# Designing a minibinder against TsaE

The target is the tRNA threonylcarbamoyladenosine biosynthesis protein TsaE from a Candidatus Saccharibacteria bacterium.

Target sequence: MSTKMISEISSSSSDETEQLGEALGSRLKGGEIIELISDLGGGKTTLTRGISRGIGSNNHVSSPTFKICNVYEGKKLRIYHYDFYRLSEPGLIEHELQDAFADSEAVIVVEWPDIIENILLKERLTINIRNSGEQSRKIVYNYPASLSYLVE

Starting binder sequence: MLTEKQKEKLAEVLEELGVTEKELEGWEKLEVNSKSKIEIAYEDEKSGKTIAIYENDVDWIQR

Computed backbone of the complex, before any changes:
Amino acid sequence: MSTKMISEISSSSSDETEQLGEALGSRLKGGEIIELISDLGGGKTTLTRGISRGIGSNNHVSSPTFKICNVYEGKKLRIYHYDFYRLSEPGLIEHELQDAFADSEAVIVVEWPDIIENILLKERLTINIRNSGEQSRKIVYNYPASLSYLVE
Amino acid sequence: MLTEKQKEKLAEVLEELGVTEKELEGWEKLEVNSKSKIEIAYEDEKSGKTIAIYENDVDWIQR
Repeated sequence: MSTKMISEISSSSSDETEQLGEALGSRLKGGEIIELISDLGGGKTTLTRGISRGIGSNNHVSSPTFKICNVYEGKKLRIYHYDFYRLSEPGLIEHELQDAFADSEAVIVVEWPDIIENILLKERLTINIRNSGEQSRKIVYNYPASLSYLVE
Repeated sequence: MLTEKQKEKLAEVLEELGVTEKELEGWEKLEVNSKSKIEIAYEDEKSGKTIAIYENDVDWIQR
């Protein structure tokens, strides 16, 4: 018996990718960890913008590549949006991440999670976004059965 | 049971990845969401690679 699941959704536009993110965000309960994996410019920030809208945030969503972390405040939840593209190791953020992992109202969205793989010991949703055409994306979800409510 | 088309496409992907059929036998078979076009999927925990088998195609991704 496997506790790990996979599903796929196609998107034909950035609007559709954002709508998929909004649906995902509306299902969040707090405490989730979401990894986003794609090529540069692959739609990670677009999906995150949707997720932020789904929790009711009005914050501007942008890539935190240089700031490391952006925070989006929603009605009940907040998103900590990390981007580790420019880091070779976790360094000083390790304790902040552990605090965020313990916060039941926090949702952690991570771009470029390679350097924190050993820290990501909790169950998580992994979203791989791949080009399938010029404006088309194939979005693949890998998740434990306990997170099935996020993807139905 | 894979179709002949799926077997052909799988062999191409395995060759690309440098993975033998015997090695694939050790990968974890994932549960597939019923709304997905993916029919069968295997994942190697060590490498983070997933092979996804569709009706007429096979693809792979890296975690």

All structures here, and all judgments that binding rises, falls or holds steady, come from computation rather than measurement.

## 1. Positions 35, 41, 43 and 54

Is predicted binding worse or better with K to Q at binder position 35, A to S at 41, E to N at 43 and Y to L at 54? Far worse, and the starting design stays.

No reliable pose emerges. Originally, binder A41 rests on target I6, binder E43 forms a salt bridge with target K4, and binder Y54 hydrogen-bonds to target E8. Asparagine lacks the charge and leucine the hydroxyl for those roles, but no single substitution can be blamed.

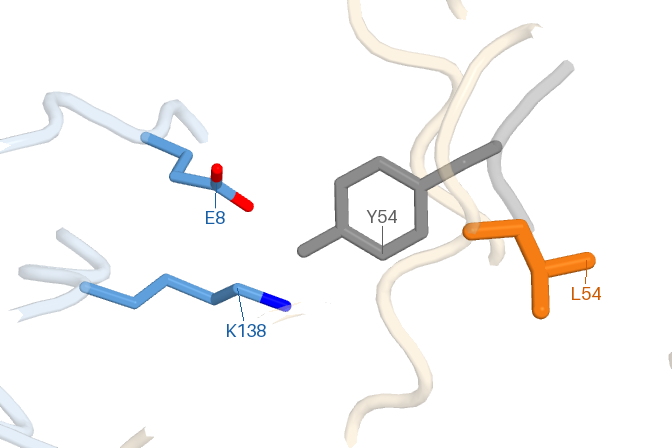
Y to L at position 54, overlaid on the earlier pose near target E8 and K138, with the old side chain gray, the new one orange and target residues blue. Here and below, any dashes link polar atoms that lie close in one sampled model; a bond that most other predictions lack is treated as absent in the text.

## 2. Position 61

In the model, does I to V at position 61 tighten or loosen the complex? It tightens it, making this the best design so far.

Both side chains lie against target N128, R130 and V140 from the binder's third strand. Elsewhere, binder T50 replaces E43 as the hydrogen-bond partner of target N142, and binder Y54 loses its bond to target E8. These shifts do not clearly explain the gain.

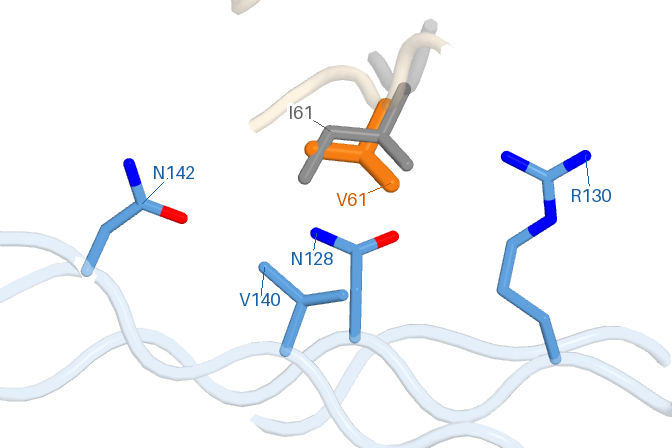
I to V at position 61, with target N128, R130, V140 and N142.

## 3. Positions 31 and 37

How do E to Q at position 31 and K to P at 37 look for predicted binding? Promising: it improves, and both are carried forward.

Binder Q31, in a loop, keeps the glutamate's contacts with target T3 and M5 and its backbone hydrogen bonds to target K4 and I6. Binder P37 settles against target E8, which the lysine only grazed, and binder Y54 regains its bond to that residue. Proline may steady the loop, though the two effects cannot be separated.

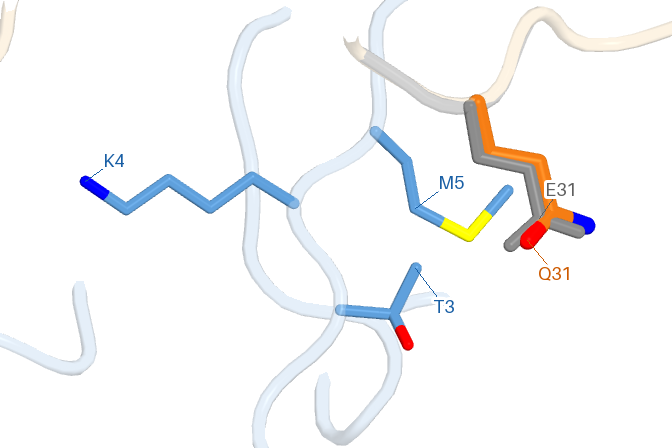
E to Q at position 31, with target T3, K4 and M5.

## 4. Positions 41, 43, 62 and 63

Is binding expected to be worse or better with A to N at position 41, E to K at 43, Q to V at 62 and R to L at 63? Worse, so none is kept.

Binder L63 removes a positive charge near target R124 and lies on target I6, V140 and N142, while binder V62 makes a backbone hydrogen bond to target N128. However, binder K43 trades the salt bridge with target K4 for a hydrogen bond to N142, and binder N41 sets a polar group against the target's nonpolar I6. Those costs may outweigh the gains.

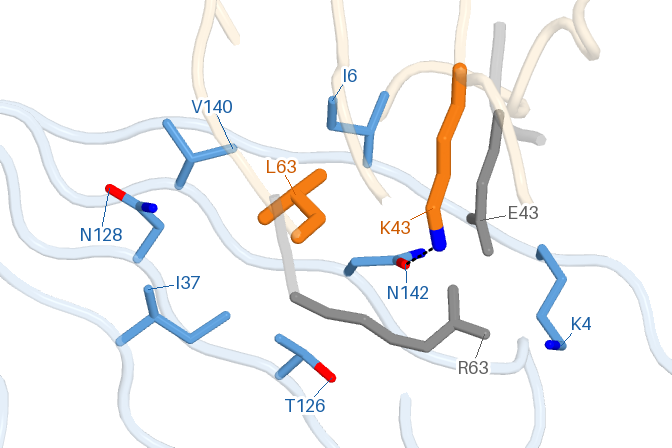
R to L at position 63 and E to K at 43, with target residues including K4, I6, V140 and N142.

## 5. Positions 29, 31, 33 and 50

Do K to E at position 29, Q to V at 31, N to G at 33 and T to V at 50 tighten or loosen the modelled complex? They tighten it, and all four join the best design so far.

Binder V31 and G33 preserve the loop's backbone hydrogen bonds, although glycine gives up contact with target S7. Position 29 makes no lasting contact either way. Binder V50 cannot hydrogen-bond to target N142 as threonine did, but binder R63 now lies against target N142 and T126, and binder Q62 bonds through its backbone to target N128. A better-seated binder tail may be the benefit, with the credit belonging to the group.

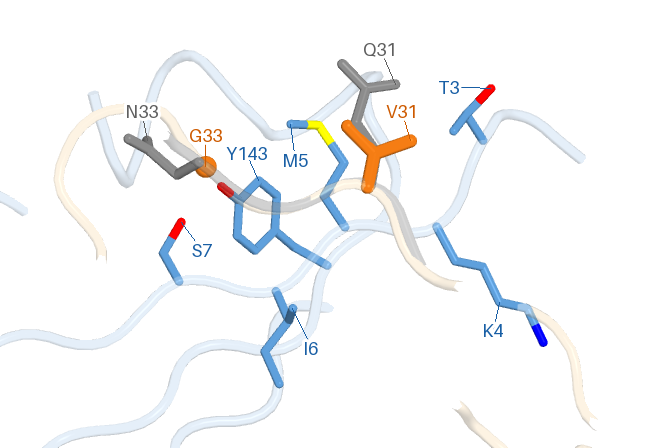
Q to V at position 31 and N to G at 33, with target T3 through S7 and Y143.

## 6. Position 50

How does V to L at position 50 look for binding in the model? Very poor; it deteriorates sharply, and valine stays.

From the binder's second strand, valine only brushes target I6 and N142. Leucine presses on N142, while binder R63 loses that contact, binder V61 leaves target V140, and binder E28 loses a salt bridge with target K4. The larger side chain seems to displace its neighbors.

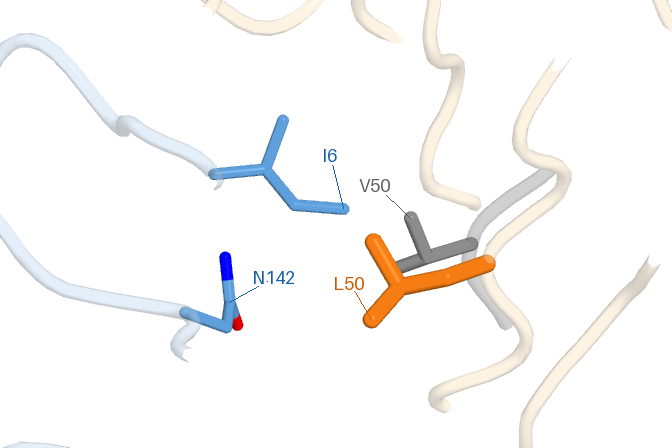
V to L at position 50, with target I6 and N142.

## 7. Position 50

Is predicted binding worse or better with V to I at position 50? Worse, so valine again remains.

Isoleucine also reaches target N142 at the expense of binder R63. It disturbs less than leucine, perhaps because it shares valine's branching near the backbone, but both results suggest little spare room.

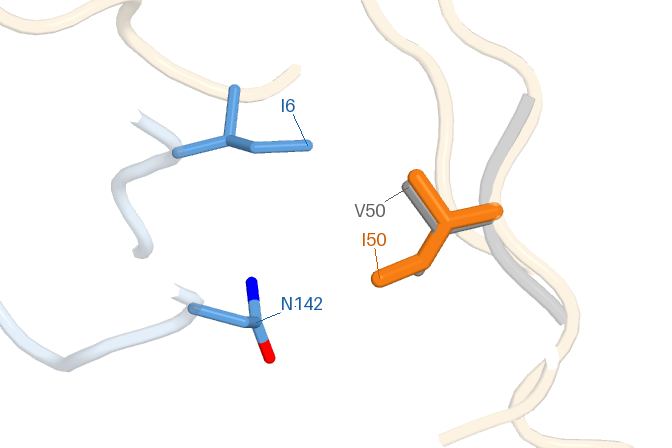
V to I at position 50, with target I6 and N142.

## 8. Position 40

In the model, does I to L at position 40 tighten or loosen the complex? Neither; it is about the same, and isoleucine stays.

Neither side chain makes sustained contact with the target from this spot in the binder's first strand, so swapping similar nonpolar shapes has little to act on.

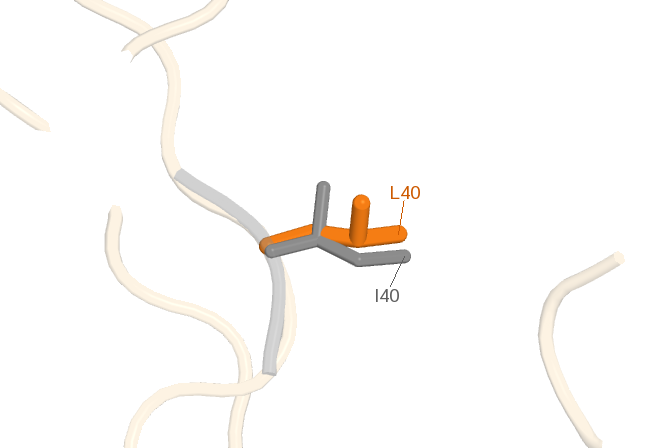
I to L at position 40, with no target residue near enough to show.

## 9. Position 39

How does E to V at position 39 look for predicted binding? Unremarkable, with little change, so glutamate is retained.

Valine generally suits strands, but neither residue engages the target here, which probably explains why even losing a charge matters little.

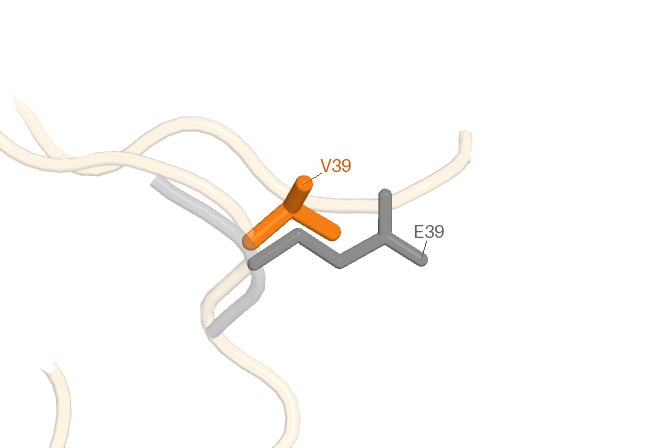
E to V at position 39, with no target residue in range.

## 10. Position 61

Is computed binding worse or better with V to I at position 61? Neither, and valine stays.

Both residues cover target N128, R130 and V140. This reverses the substitution in candidate 2 without undoing its gain, so valine's advantage is either modest or dependent on the surrounding sequence.

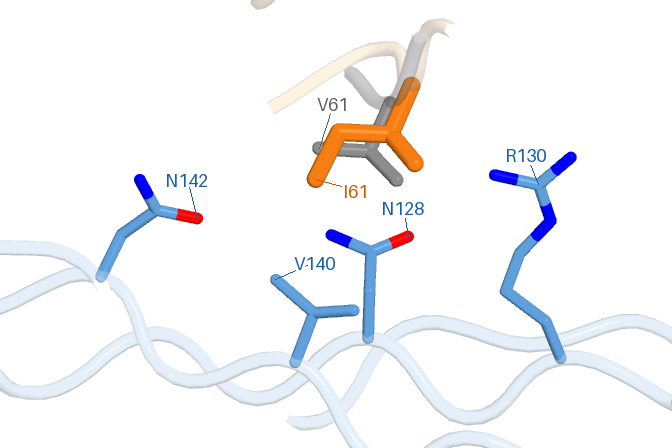
V to I at position 61, with target N128, R130, V140 and N142.

## 11. Position 31

Does V to I at position 31 tighten or loosen the modelled complex? Neither to any real degree, so it is not adopted.

Isoleucine keeps the contacts with target T3 and M5 and the backbone bonds to target K4 and I6. Glutamate and glutamine make these too, suggesting that the backbone does much of the work.

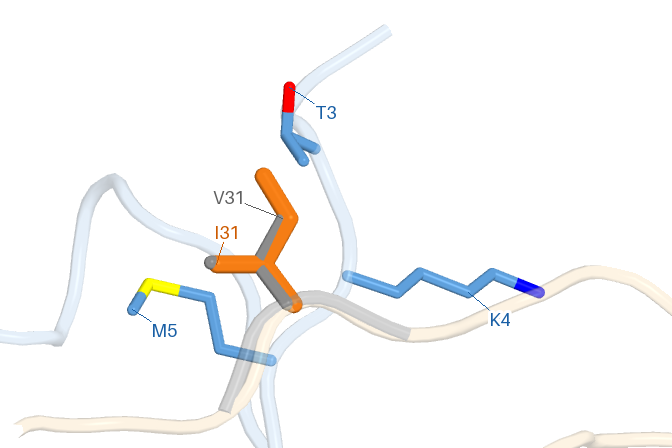
V to I at position 31, with target T3, K4 and M5.

## 12. Positions 30, 34, 41 and 54

How do L to S at position 30, S to Y at 34, A to V at 41 and Y to E at 54 look for predicted binding? Very poor, and all are dropped.

The model cannot place this candidate with confidence. Serine removes the nonpolar bulk that binder L30 lays on target K4 and I6, valine may crowd I6, and glutamate at 54 would face the like charge of target E8. Any of these could contribute.

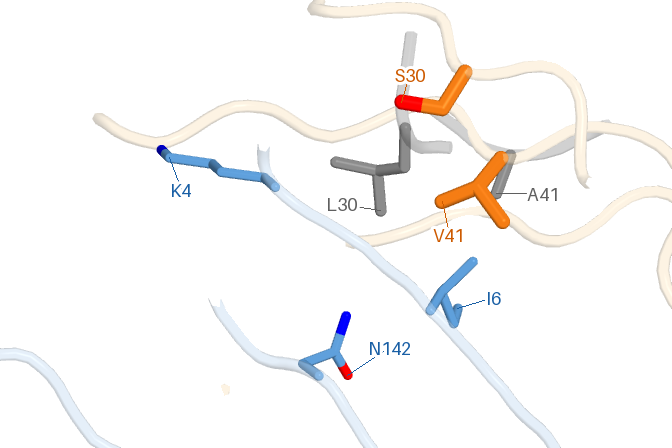
L to S at position 30 and A to V at 41, overlaid on the earlier pose with target K4, I6 and N142.

## 13. Positions 31, 45, 60 and 62

Is binding expected to be worse or better with V to A at position 31, E to Y at 45, W to Y at 60 and Q to L at 62? Far worse, leaving the best design so far unchanged.

No dependable pose is found. Before substitution, binder V31, W60 and Q62 all hydrogen-bond to the target through their backbones, and binder E45 only skims target K4. The new residues could in principle keep those bonds, so the contacts leave the cause unclear.

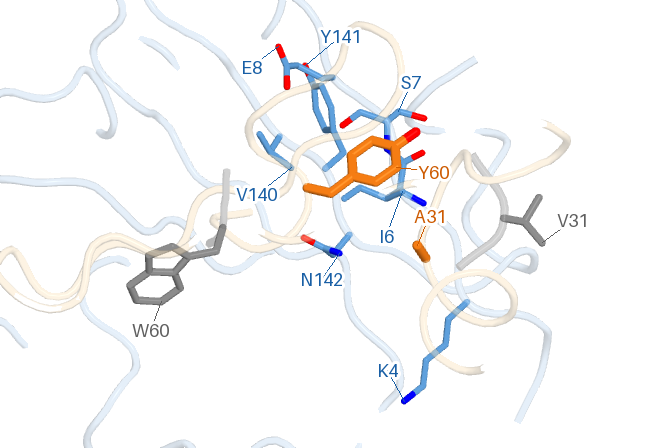
V to A at position 31 and W to Y at 60, overlaid on the earlier pose with target residues including K4, I6 and V140.

## 14. Position 52

In the model, does A to M at position 52 tighten or loosen the complex? It tightens it, and becomes the best design so far.

Alanine makes no steady contact from the binder's second strand, whereas long, flexible methionine reaches target I6, plausibly filling a nonpolar gap. Binder Y54 gains a hydrogen bond to target K138 and binder R63 one to target T126, although binder V61 loses touch with target V140.

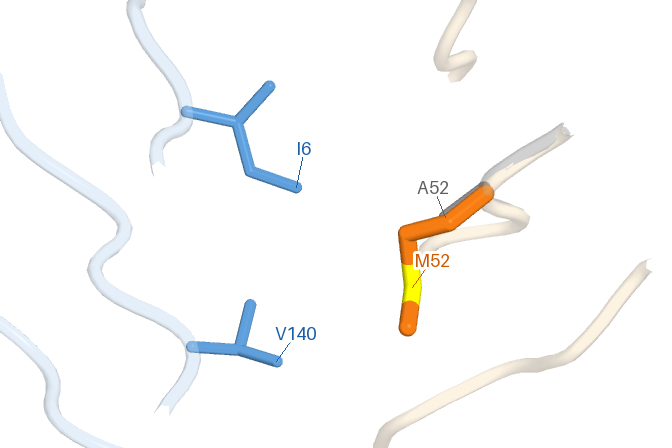
A to M at position 52, with target I6 and V140.

## 15. Positions 32, 38, 45 and 61

How do V to M at position 32, I to T at 38, E to K at 45 and V to S at 61 look for computed binding? Very poor, and none is carried forward.

The candidate has no trustworthy pose. Binder I38 normally covers target I6 and E8, and binder V61 covers target N128 and R130, so smaller, polar replacements may weaken both patches. Lysine at 45 could also repel target K4. The individual effects remain unknown.

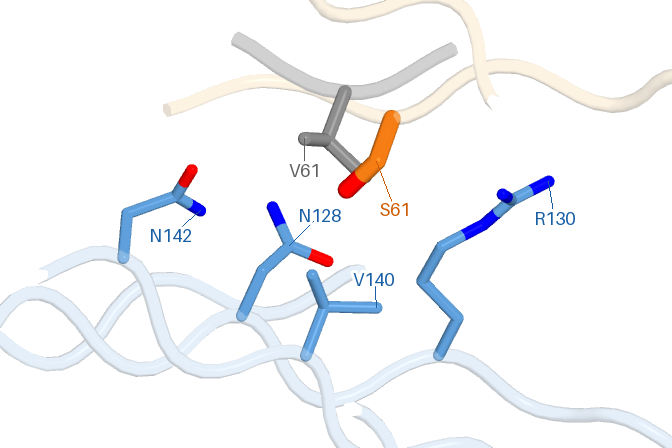
V to S at position 61, with target N128, R130, V140 and N142.

## 16. Position 34

Is predicted binding worse or better with S to P at position 34? Neither, so serine remains.

This loop residue loses a glancing contact with target E152, and binder V61 regains target V140. Neither shift appears to matter much.

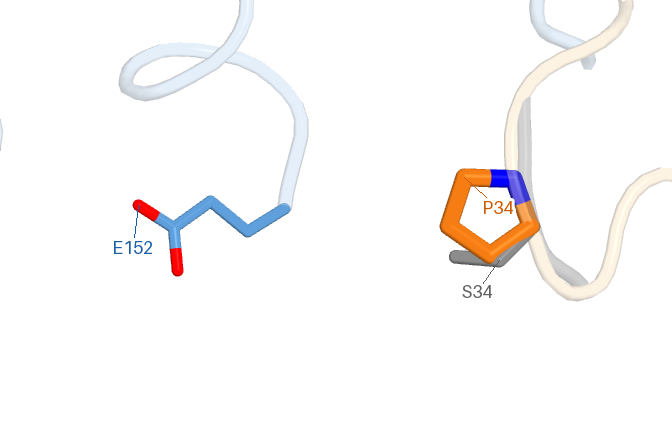
S to P at position 34, with target E152.

## 17. Positions 61 and 63

Do V to A at position 61 and R to H at 63 tighten or loosen the modelled complex? They loosen it greatly, and both are discarded.

Binder H63 keeps arginine's contacts with target T126 and N142. Binder A61, however, scarcely reaches target N128 and R130, and binder Y54 loses its bond to target K138. The shortened side chain at 61 is the likelier cause, though it is not tested alone.

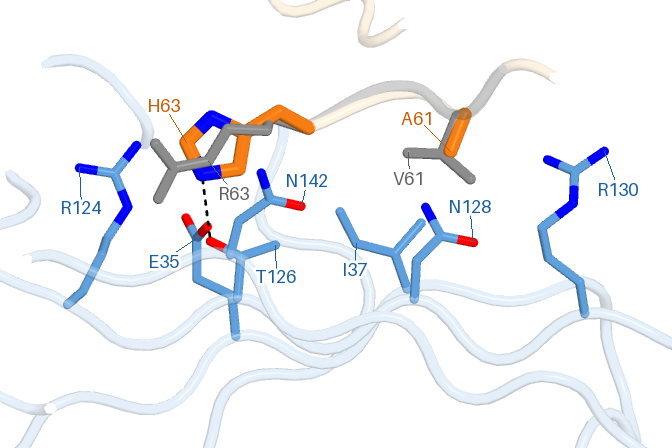
R to H at position 63 and V to A at 61, with target residues including T126, N128, R130 and N142.

## 18. Position 41

How does A to F at position 41 look for predicted binding? Very poor; it falls steeply, and alanine stays.

Phenylalanine still touches target I6, but binder L30 loses its contact there, binder E28 leaves target K4, and binder S36 loses its hydrogen bond to the backbone of target E8. The ring probably pries the loop away. Serine, asparagine and valine here also appear only in poorer candidates, though always alongside other substitutions.

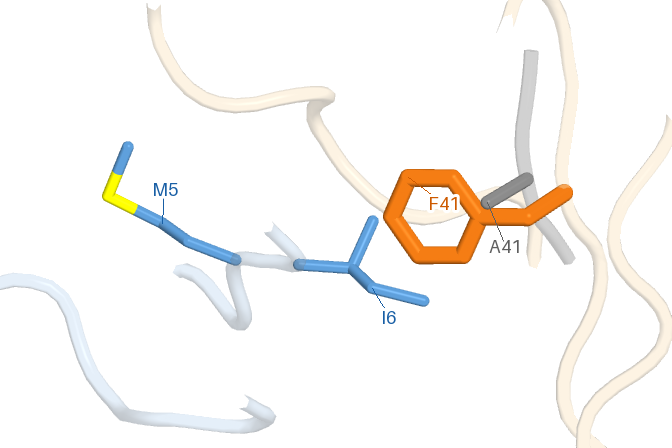
A to F at position 41, with target M5 and I6.

## What the predictions favor

Candidate 14 is the best overall, with a confidently modelled interface and far better predicted binding than the start. It carries E29, V31, G33, P37, V50, M52 and V61.

Final binder sequence: MLTEKQKEKLAEVLEELGVTEKELEGWEELVVGSKSPIEIAYEDEKSGKVIMIYENDVDWVQR

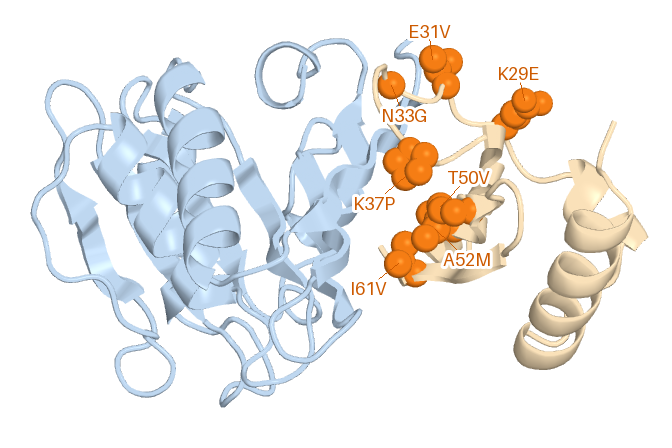
The final complex, with the target pale blue, the binder pale orange and side chains that differ from the start as orange spheres.

The predictions favor a binder that holds two target strands through backbone hydrogen bonds: binder positions 31 and 33 pair with target K4 and I6, and binder positions 60 and 62 with target R130 and N128. Target I6 is the nonpolar center, surrounded by binder L30, I38, A41 and M52. Added reach helps at 52, while small side chains seem to suit 41 and 50. Position 61 appears to need valine or isoleucine against target N128 and R130.

Around this core, the favored design sets acidic E28 and E43 against target K4, and acidic D59 against target R130 and K138. Binder Y54 hydrogen-bonds to target E8 and K138, binder S36 and P37 also meet E8, and binder R63 lies along target T126 and N142.

The models argue against a large ring at binder position 41 and against leucine or isoleucine at 50. More tentatively, because the evidence comes from combined substitutions, they discourage shrinking the nonpolar side chains at 30, 38 and 61, or giving up the negative charge at 43 and the tyrosine at 54.